Engineer: The target is a bacterial DUF433 domain-containing protein: MIAETLVETPVATGIVRRTDRGLCVANTRISLYLIMDYLKAGWTPQLIRHWLGLSEEEMSAVTNYISAHQSEFEAEYAEVVKKNEEREKFYRERARAVQTSTVKPNLAPEQAIALARLQALKRTGKY

The starting minibinder is: SPFYDLLRFLAKKVGYPGPYRFLMKMYAEGKSPEEIVIILALMLEDAKEEGVDEEVIKEAEEKLMAFIKELLENQ

In silico complex, binder last:
């Protein structure tokens, strides 16, 4: 994307806001919205932390931020969810184009061959 | 499992706000593994365009290949 400009601002201990990604754990590429997806799915903070490789301090920073800014964060999260739903639809449309051989993804040769084998198995109904 | 290894890796190293829950749901329901592979490949294309480190992309591609091999071997 854009690499010319520093595009993050600290907003709390361990939390930064990035122009293109919103709220993220500092020094990682992990957004608070991704963490919220897991929280809403019923995952405990301990499970999320283990899954994503976050420290106790990083996870505490996230939960403290959300608690302290709950109304504002929920509003941002709702907007992110809408964007993600549009993105999911777009990925499914792009995948359909690949499945119909209209578009080929940019894959390494080994991966392209392996995908072609999966597509052949699908045509025979094997999976 | 190779699928969950790849998804965890992408969530951590790429951090793309993509369809992780959607893909997990499709996989858990046993739906359309070919579609899952295609979507993952498209996510890697997008990550390359966003400037994700080439080394991270290569590792993700290796994990994707491991997933595809598992699917092919279980047939």
């Amino acid at each position: 994307m854009i690499a010319e400009t520093l595009v993050e601002t600290p907003v709390a201990t361990g939390i930064v806001r990035r122009t293109d990604r919103g709220l993220c754990v500092a020094n990682t590429r992990i957004s608070l919205y991704l963490i919220m997806d897991y929280l809403k799915a019923g995952w405990t903070p301990q499970l999320i932390r283990h899954w994503l490789g976050l420290s106790e301090e990083e996870m505490s920073a996230v939960t403290n931020y959300i608690s302290a800014h709950q109304s504002e964060f929920e509003a941002e999260y709702a907007e992110v969810v809408k964007k993600n739903e549009e993105r999911e639809k777009f990925y499914r449309e792009r995948a359909r184009a690949v499945q119909t051989s209209t578009v080929k993804p940019n894959l390494a040769p080994e991966q392209a061959i392996a995908l072609a084998r999966l597509q052949a198995l699908k045509r025979t109904g094997k999976y | 499992s190779p699928f969950y290894d790849l998804l965890r890796f992408l969530a951590k190293k790429v951090g793309y706000p993509g369809p992780y829950r959607f893909l997990m749901k499709m996989y858990a329901e046993g739906k359309s593994p070919e579609e899952i592979v295609i979507i993952l490949a498209l996510m890697l294309e997008d990550a390359k365009e966003e400037g994700v480190d080439e080394e991270v992309i290569k590792e993700a591609e290796e994990k994707l290949m491991a997933f595809i091999k598992e699917l092919l071997e279980n047939q």

Analyst: All structures and binding effects discussed here are computed, and none is measured.

Engineer: Is the R8M, P19H variant predicted to be a stronger or weaker binder than the starting design?

Analyst: Weaker, so it is dropped. In helix 1, Met8 lies against target Trp51 as arginine did. In helix 2, His19 keeps proline's contact with target Tyr91 and adds a hydrogen bond to Arg87. The binder's Phe22 loses target Arg92, but the contacts offer no clear cause.

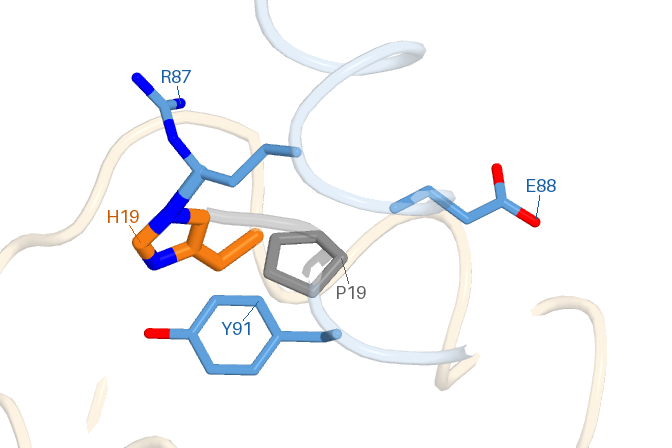
P19H beside target Arg87, Glu88 and Tyr91, with the old side chain gray, the new one orange and target residues blue. Each close-up shows one of several predicted models, with close polar atoms joined by dashes; the description keeps to bonds found in a majority of the models.

Engineer: Do R8F and I39L disrupt the modelled association with the target?

Analyst: No, it is about unchanged, and neither is kept. Phe8 reaches beyond target Trp51 to Tyr38, Trp43 and Leu52, while Leu39 in helix 3 adds Ala95 to its Tyr91 contact. Wider hydrophobic contact brings no evident gain here.

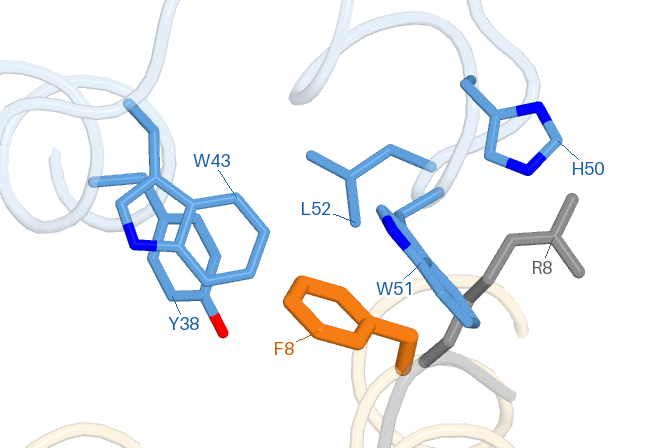
R8F with target Tyr38, Trp43, Trp51 and Leu52.

Engineer: Are G15S, D46Y and L72Y predicted to strengthen or weaken binding?

Analyst: To weaken it greatly, so they are discarded. Loop residue Ser15 moves against target Arg29, and Tyr72 in helix 4 adds a hydrogen bond to the target's Ala114 backbone. In helix 3, Tyr46 gives up aspartate's salt bridge to target Arg94 and hydrogen bond to Tyr91, though it hydrogen-bonds to Arg94. Losing that charge pair may be the main cost.

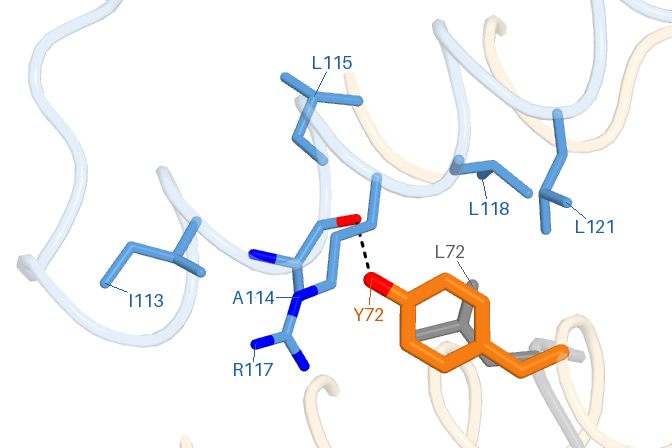
L72Y with target Ala114, Arg117, Leu118 and Leu121.

Engineer: What do M26R, S32D and K69E do to the complex's predicted strength?

Analyst: They strengthen it, making this the running best. Binder positions 26 and 69, in helices 2 and 4, have no stable target contact before or after. Loop residue Ser32 had none either, but Asp32 hydrogen-bonds to target Gln99 and forms a salt bridge with Lys122. That plausibly helps, though the mutations are not separated.

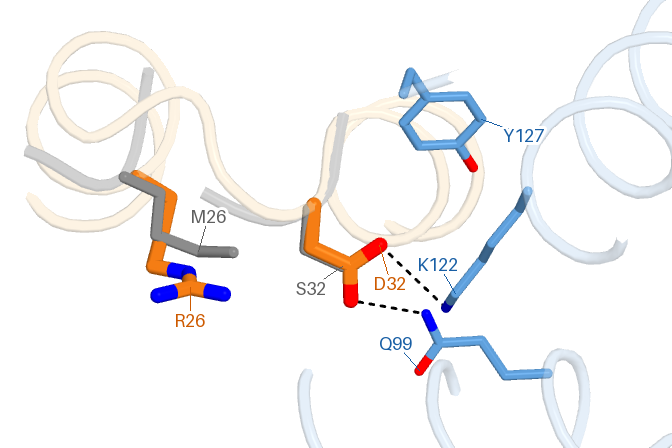
S32D and M26R, with target Gln99, Lys122 and Tyr127.

Engineer: Are P19I and L64W likely to harm binding?

Analyst: No, they are likely beneficial, and this becomes the running best. Ile19 rests on target Glu88 as well as Tyr91. In helix 4, leucine only grazed target Gln111, whereas Trp64 lies against it and Leu107, and the binder's Glu61 loses its hold on Gln111. Either larger side chain may fill unused space.

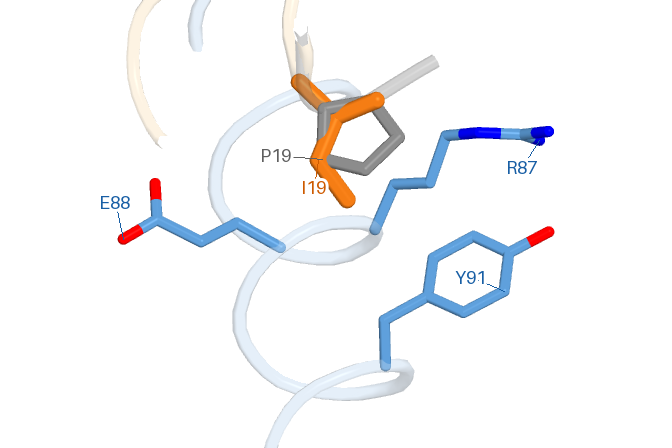
P19I with target Arg87, Glu88 and Tyr91.

Engineer: Is the M43L, E61N variant predicted to bind more strongly or weakly than the running best?

Analyst: Neither, so it is set aside. Leu43 in helix 3 covers target Tyr91 as methionine did. Asn61 in helix 4 restores a hydrogen bond to target Gln111, without apparent benefit.

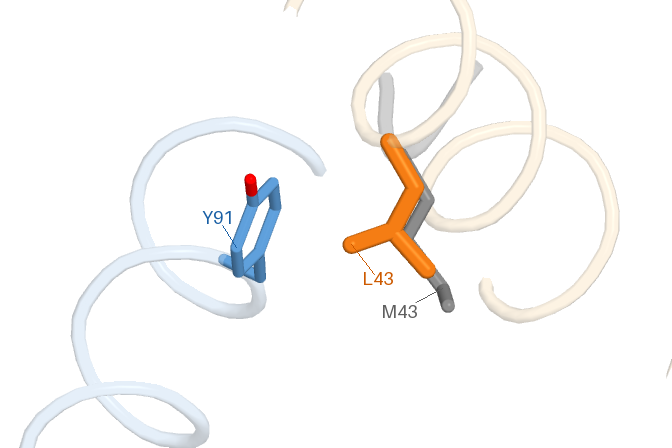
M43L with target Tyr91.

Engineer: Do V14I and I38V disrupt the predicted association?

Analyst: No, it stays about level, and the running best stands. In helix 1, Ile14 keeps valine's backbone hydrogen bond to target Arg21 but loses the one to Arg29. In helix 3, the shorter Val38 loses target Gln99 while holding Ala95, Val98 and Leu115.

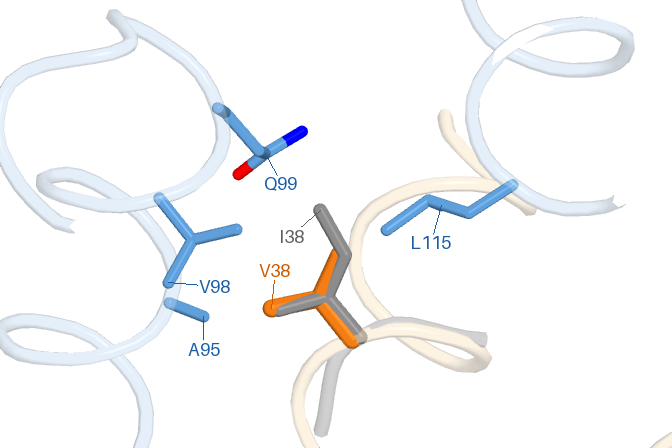
I38V with target Ala95, Val98, Gln99 and Leu115.

Engineer: Are Y4D, A11F and K13D expected to strengthen or weaken binding?

Analyst: To weaken it, so these helix 1 mutations are dropped. Phe11 reaches target Leu34, which alanine hardly met, and position 13 keeps its backbone bond to target Arg29. Asp4 still touches target Trp51, but a small charged group probably covers that ring less well than tyrosine.

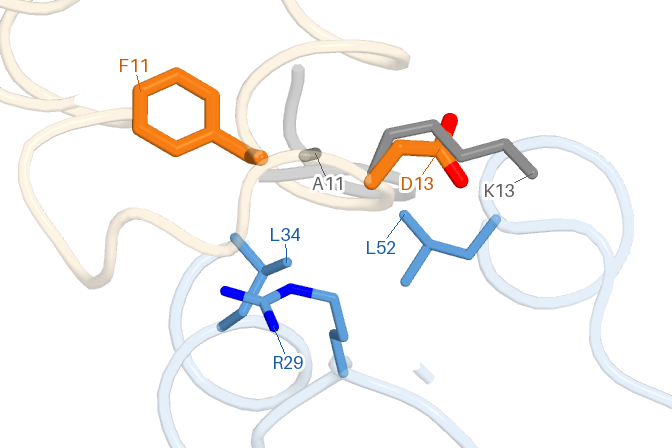
A11F and K13D with target Arg29, Leu34 and Leu52.

Engineer: What do P17E and Y20H do to the modelled complex's strength?

Analyst: Nothing notable, and neither is carried forward. Both original residues only brushed the target. Glu17, in a loop, now forms a salt bridge with target Arg21, and both it and His20 in helix 2 touch Leu34. Desolvating these polar groups may offset the gains.

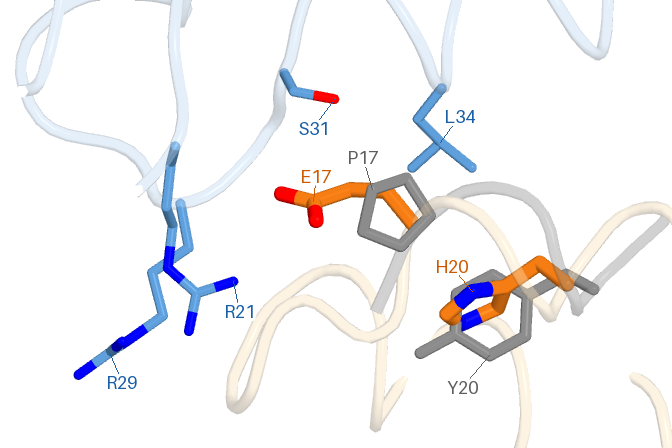
P17E and Y20H with target Arg21, Arg29, Ser31 and Leu34.

Engineer: Are F22Y, D32N and L42T likely to harm binding?

Analyst: Yes, they are likely harmful and are not kept. Tyr22 in helix 2 retains phenylalanine's contacts with target Glu88 and Arg92. Neutral Asn32 still bonds to target Gln99 but loses the Lys122 salt bridge, while the smaller, polar Thr42 in helix 3 loses Ala95. Either loss could matter.

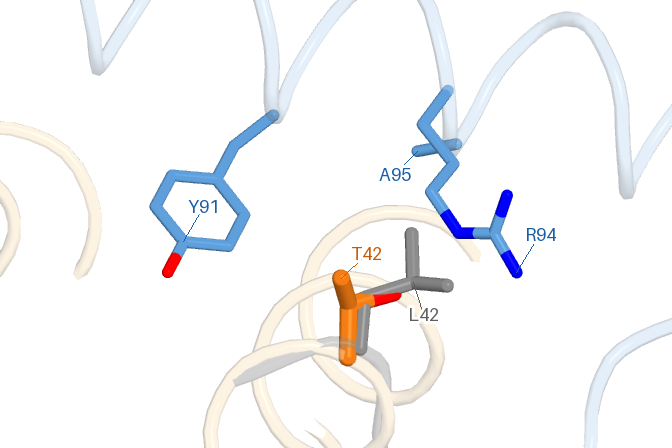
L42T with target Tyr91, Arg94 and Ala95.

Engineer: Is the R21H, M24H variant a stronger or weaker predicted binder?

Analyst: Stronger, and it becomes the running best. In helix 2, Arg21 was only skimming target Asp37, while His21 settles against Asp37 and Tyr38. Met24 touched target Tyr38; His24 hydrogen-bonds to it and also meets Trp43 and Trp51. A ring that can hydrogen-bond seems suited to this aromatic patch. The binder's Lys12 also gains a backbone bond with target Arg29.

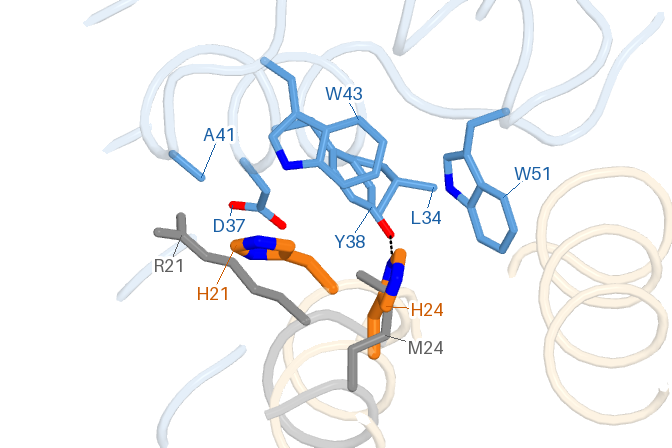
R21H and M24H with target Asp37, Tyr38, Trp43 and Trp51.

Engineer: Do Y4W, K12D and E34F disrupt association in the predictions?

Analyst: Yes, severely, so they are discarded. Trp4 stays on target Trp51, but Asp12 in helix 1 loses lysine's backbone bond with Arg29 and contacts with Ile30 and Gly53. In helix 3, Phe34 gains target Leu115 and Leu118 but forfeits glutamate's hydrogen bonds to Gln99 and Gln119 and salt bridge with Lys122. Hydrophobic contact may be a poor substitute for that network.

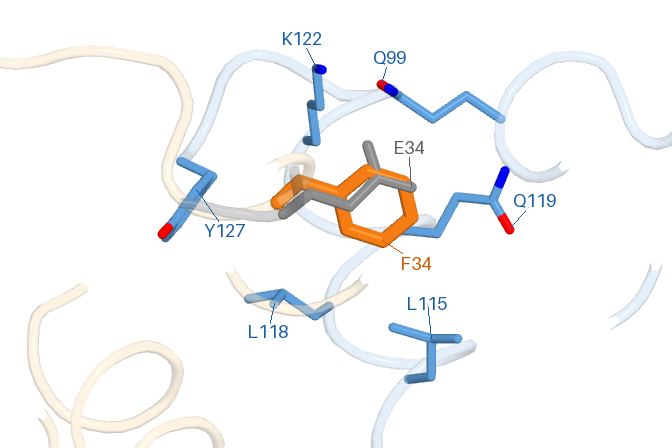
E34F with target Gln99, Leu115, Leu118, Gln119 and Lys122.

Engineer: Are Y20K and I38V predicted to strengthen or weaken binding?

Analyst: To weaken it greatly, and both are dropped. Lys20 keeps tyrosine's contact with target Leu34 and adds Tyr38, while Val38 now loses both Gln99 and Leu115. I38V was tolerated earlier, which points toward a charge beside hydrophobic Leu34 as the problem, although the surrounding design has changed.

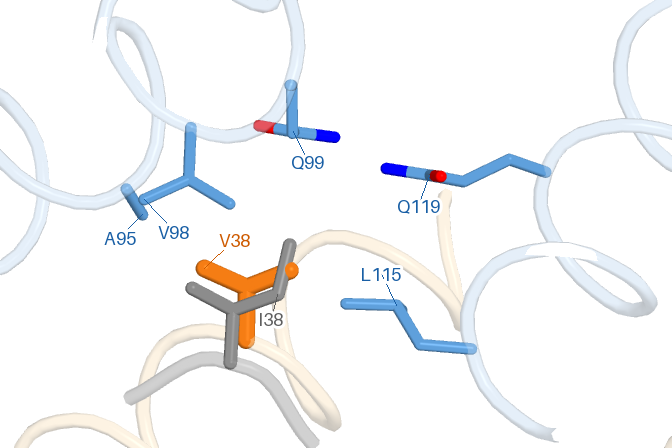
I38V with target Ala95, Val98, Gln99, Leu115 and Gln119.

Engineer: What do Y20E and R26I do to the complex's computed strength?

Analyst: They weaken it, so the running best stays. Ile26 removes a like-charge approach to target Arg92, which should help, but Glu20 largely loses target Leu34. With histidine tolerated and variants carrying either charge faring worse, position 20 may prefer a ring.

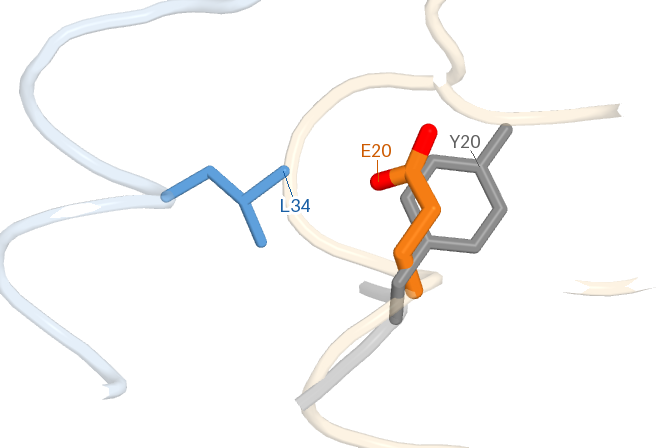
Y20E with target Leu34.

Engineer: Are P17T and H24I likely to harm binding?

Analyst: Yes, likely very harmful, and neither is kept. Thr17 trades proline's contact with target Tyr91 for Tyr33 and a hydrogen bond to Ser31. Ile24 loses histidine's hydrogen bond to target Tyr38 and its contacts with Trp43 and Trp51. That supports a role for His24 without isolating it.

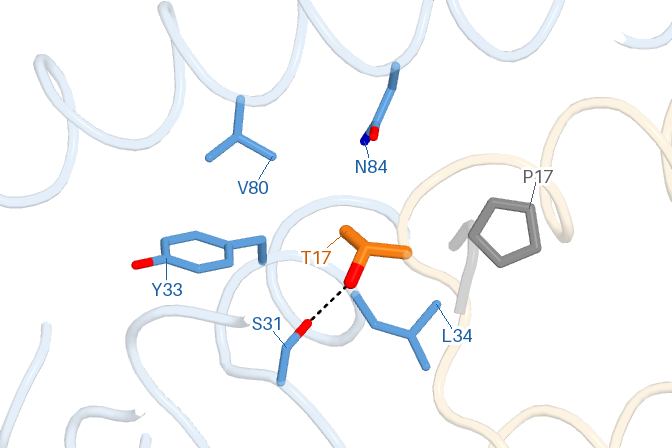
P17T with target Ser31, Tyr33 and Leu34, the old binder overlaid on the new pose.

Engineer: Is the R26Q, L71Y variant predicted to bind more strongly or weakly?

Analyst: It is about on par and is not adopted. Gln26 removes the positive charge near target Arg92, while Tyr71 in helix 4 loses leucine's contact with target Leu118. The effects may cancel, or both may be small.

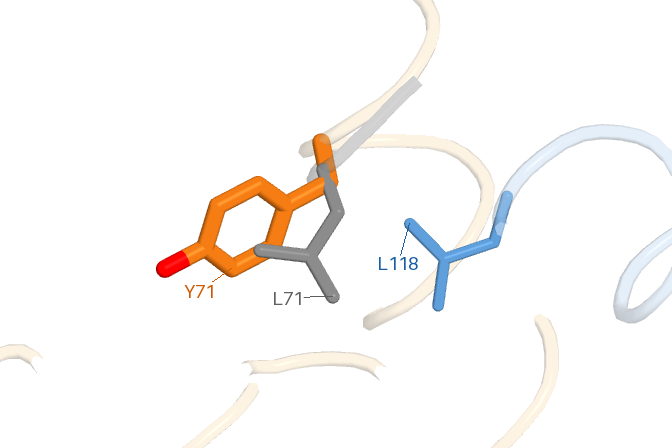
L71Y with target Leu118.

Engineer: Do L42V, E45Y and I68L disrupt the modelled association?

Analyst: No, it is essentially unaffected, and none is kept. In helix 3, Val42 holds target Tyr91 but loses Arg94, and Tyr45 touches Asn106 without glutamate's hydrogen bond. Leu68 in helix 4 extends from target Ala114 to Leu115 and Leu118, perhaps compensating.

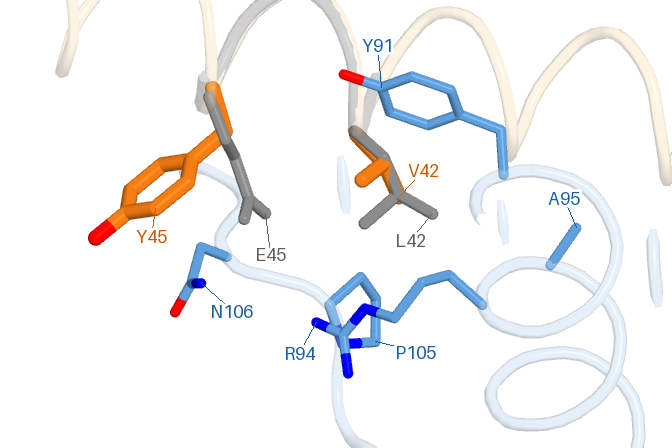
L42V and E45Y with target Tyr91, Arg94, Ala95, Pro105 and Asn106.

Engineer: Which design is best overall?

Analyst: The one carrying P19I, R21H, M24H, M26R, S32D, L64W and K69E, predicted to bind far better than the start: SPFYDLLRFLAKKVGYPGIYHFLHKRYAEGKDPEEIVIILALMLEDAKEEGVDEEVIKEAEEKWMAFIEELLENQ

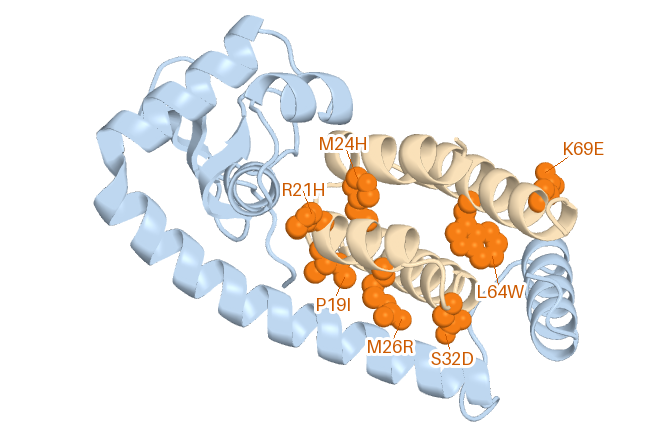
The final complex, with the target pale blue, the binder pale orange and mutated side chains as orange spheres.

Engineer: What does this target want from a binder?

Analyst: The mutations come in groups, so individual preferences are inferred. The predictions favor acidic binder residues at 32 and 34 facing target Gln99 and Lys122, and at 46 facing Arg94. They favor histidines at 21 and 24 around target Tyr38, and rings at 4 and 20 against Trp51 and Leu34. Hydrophobic side chains suit binder positions 19, 39, 42 and 43 around target Tyr91, position 38 near Val98, and positions 64, 68 and 72 along the stretch from Leu107 to Leu118.

They argue against removing those acids or His24, placing a charge at binder position 20, or putting aspartate at 4 or 12. Extra contacts alone do not reliably improve predicted binding.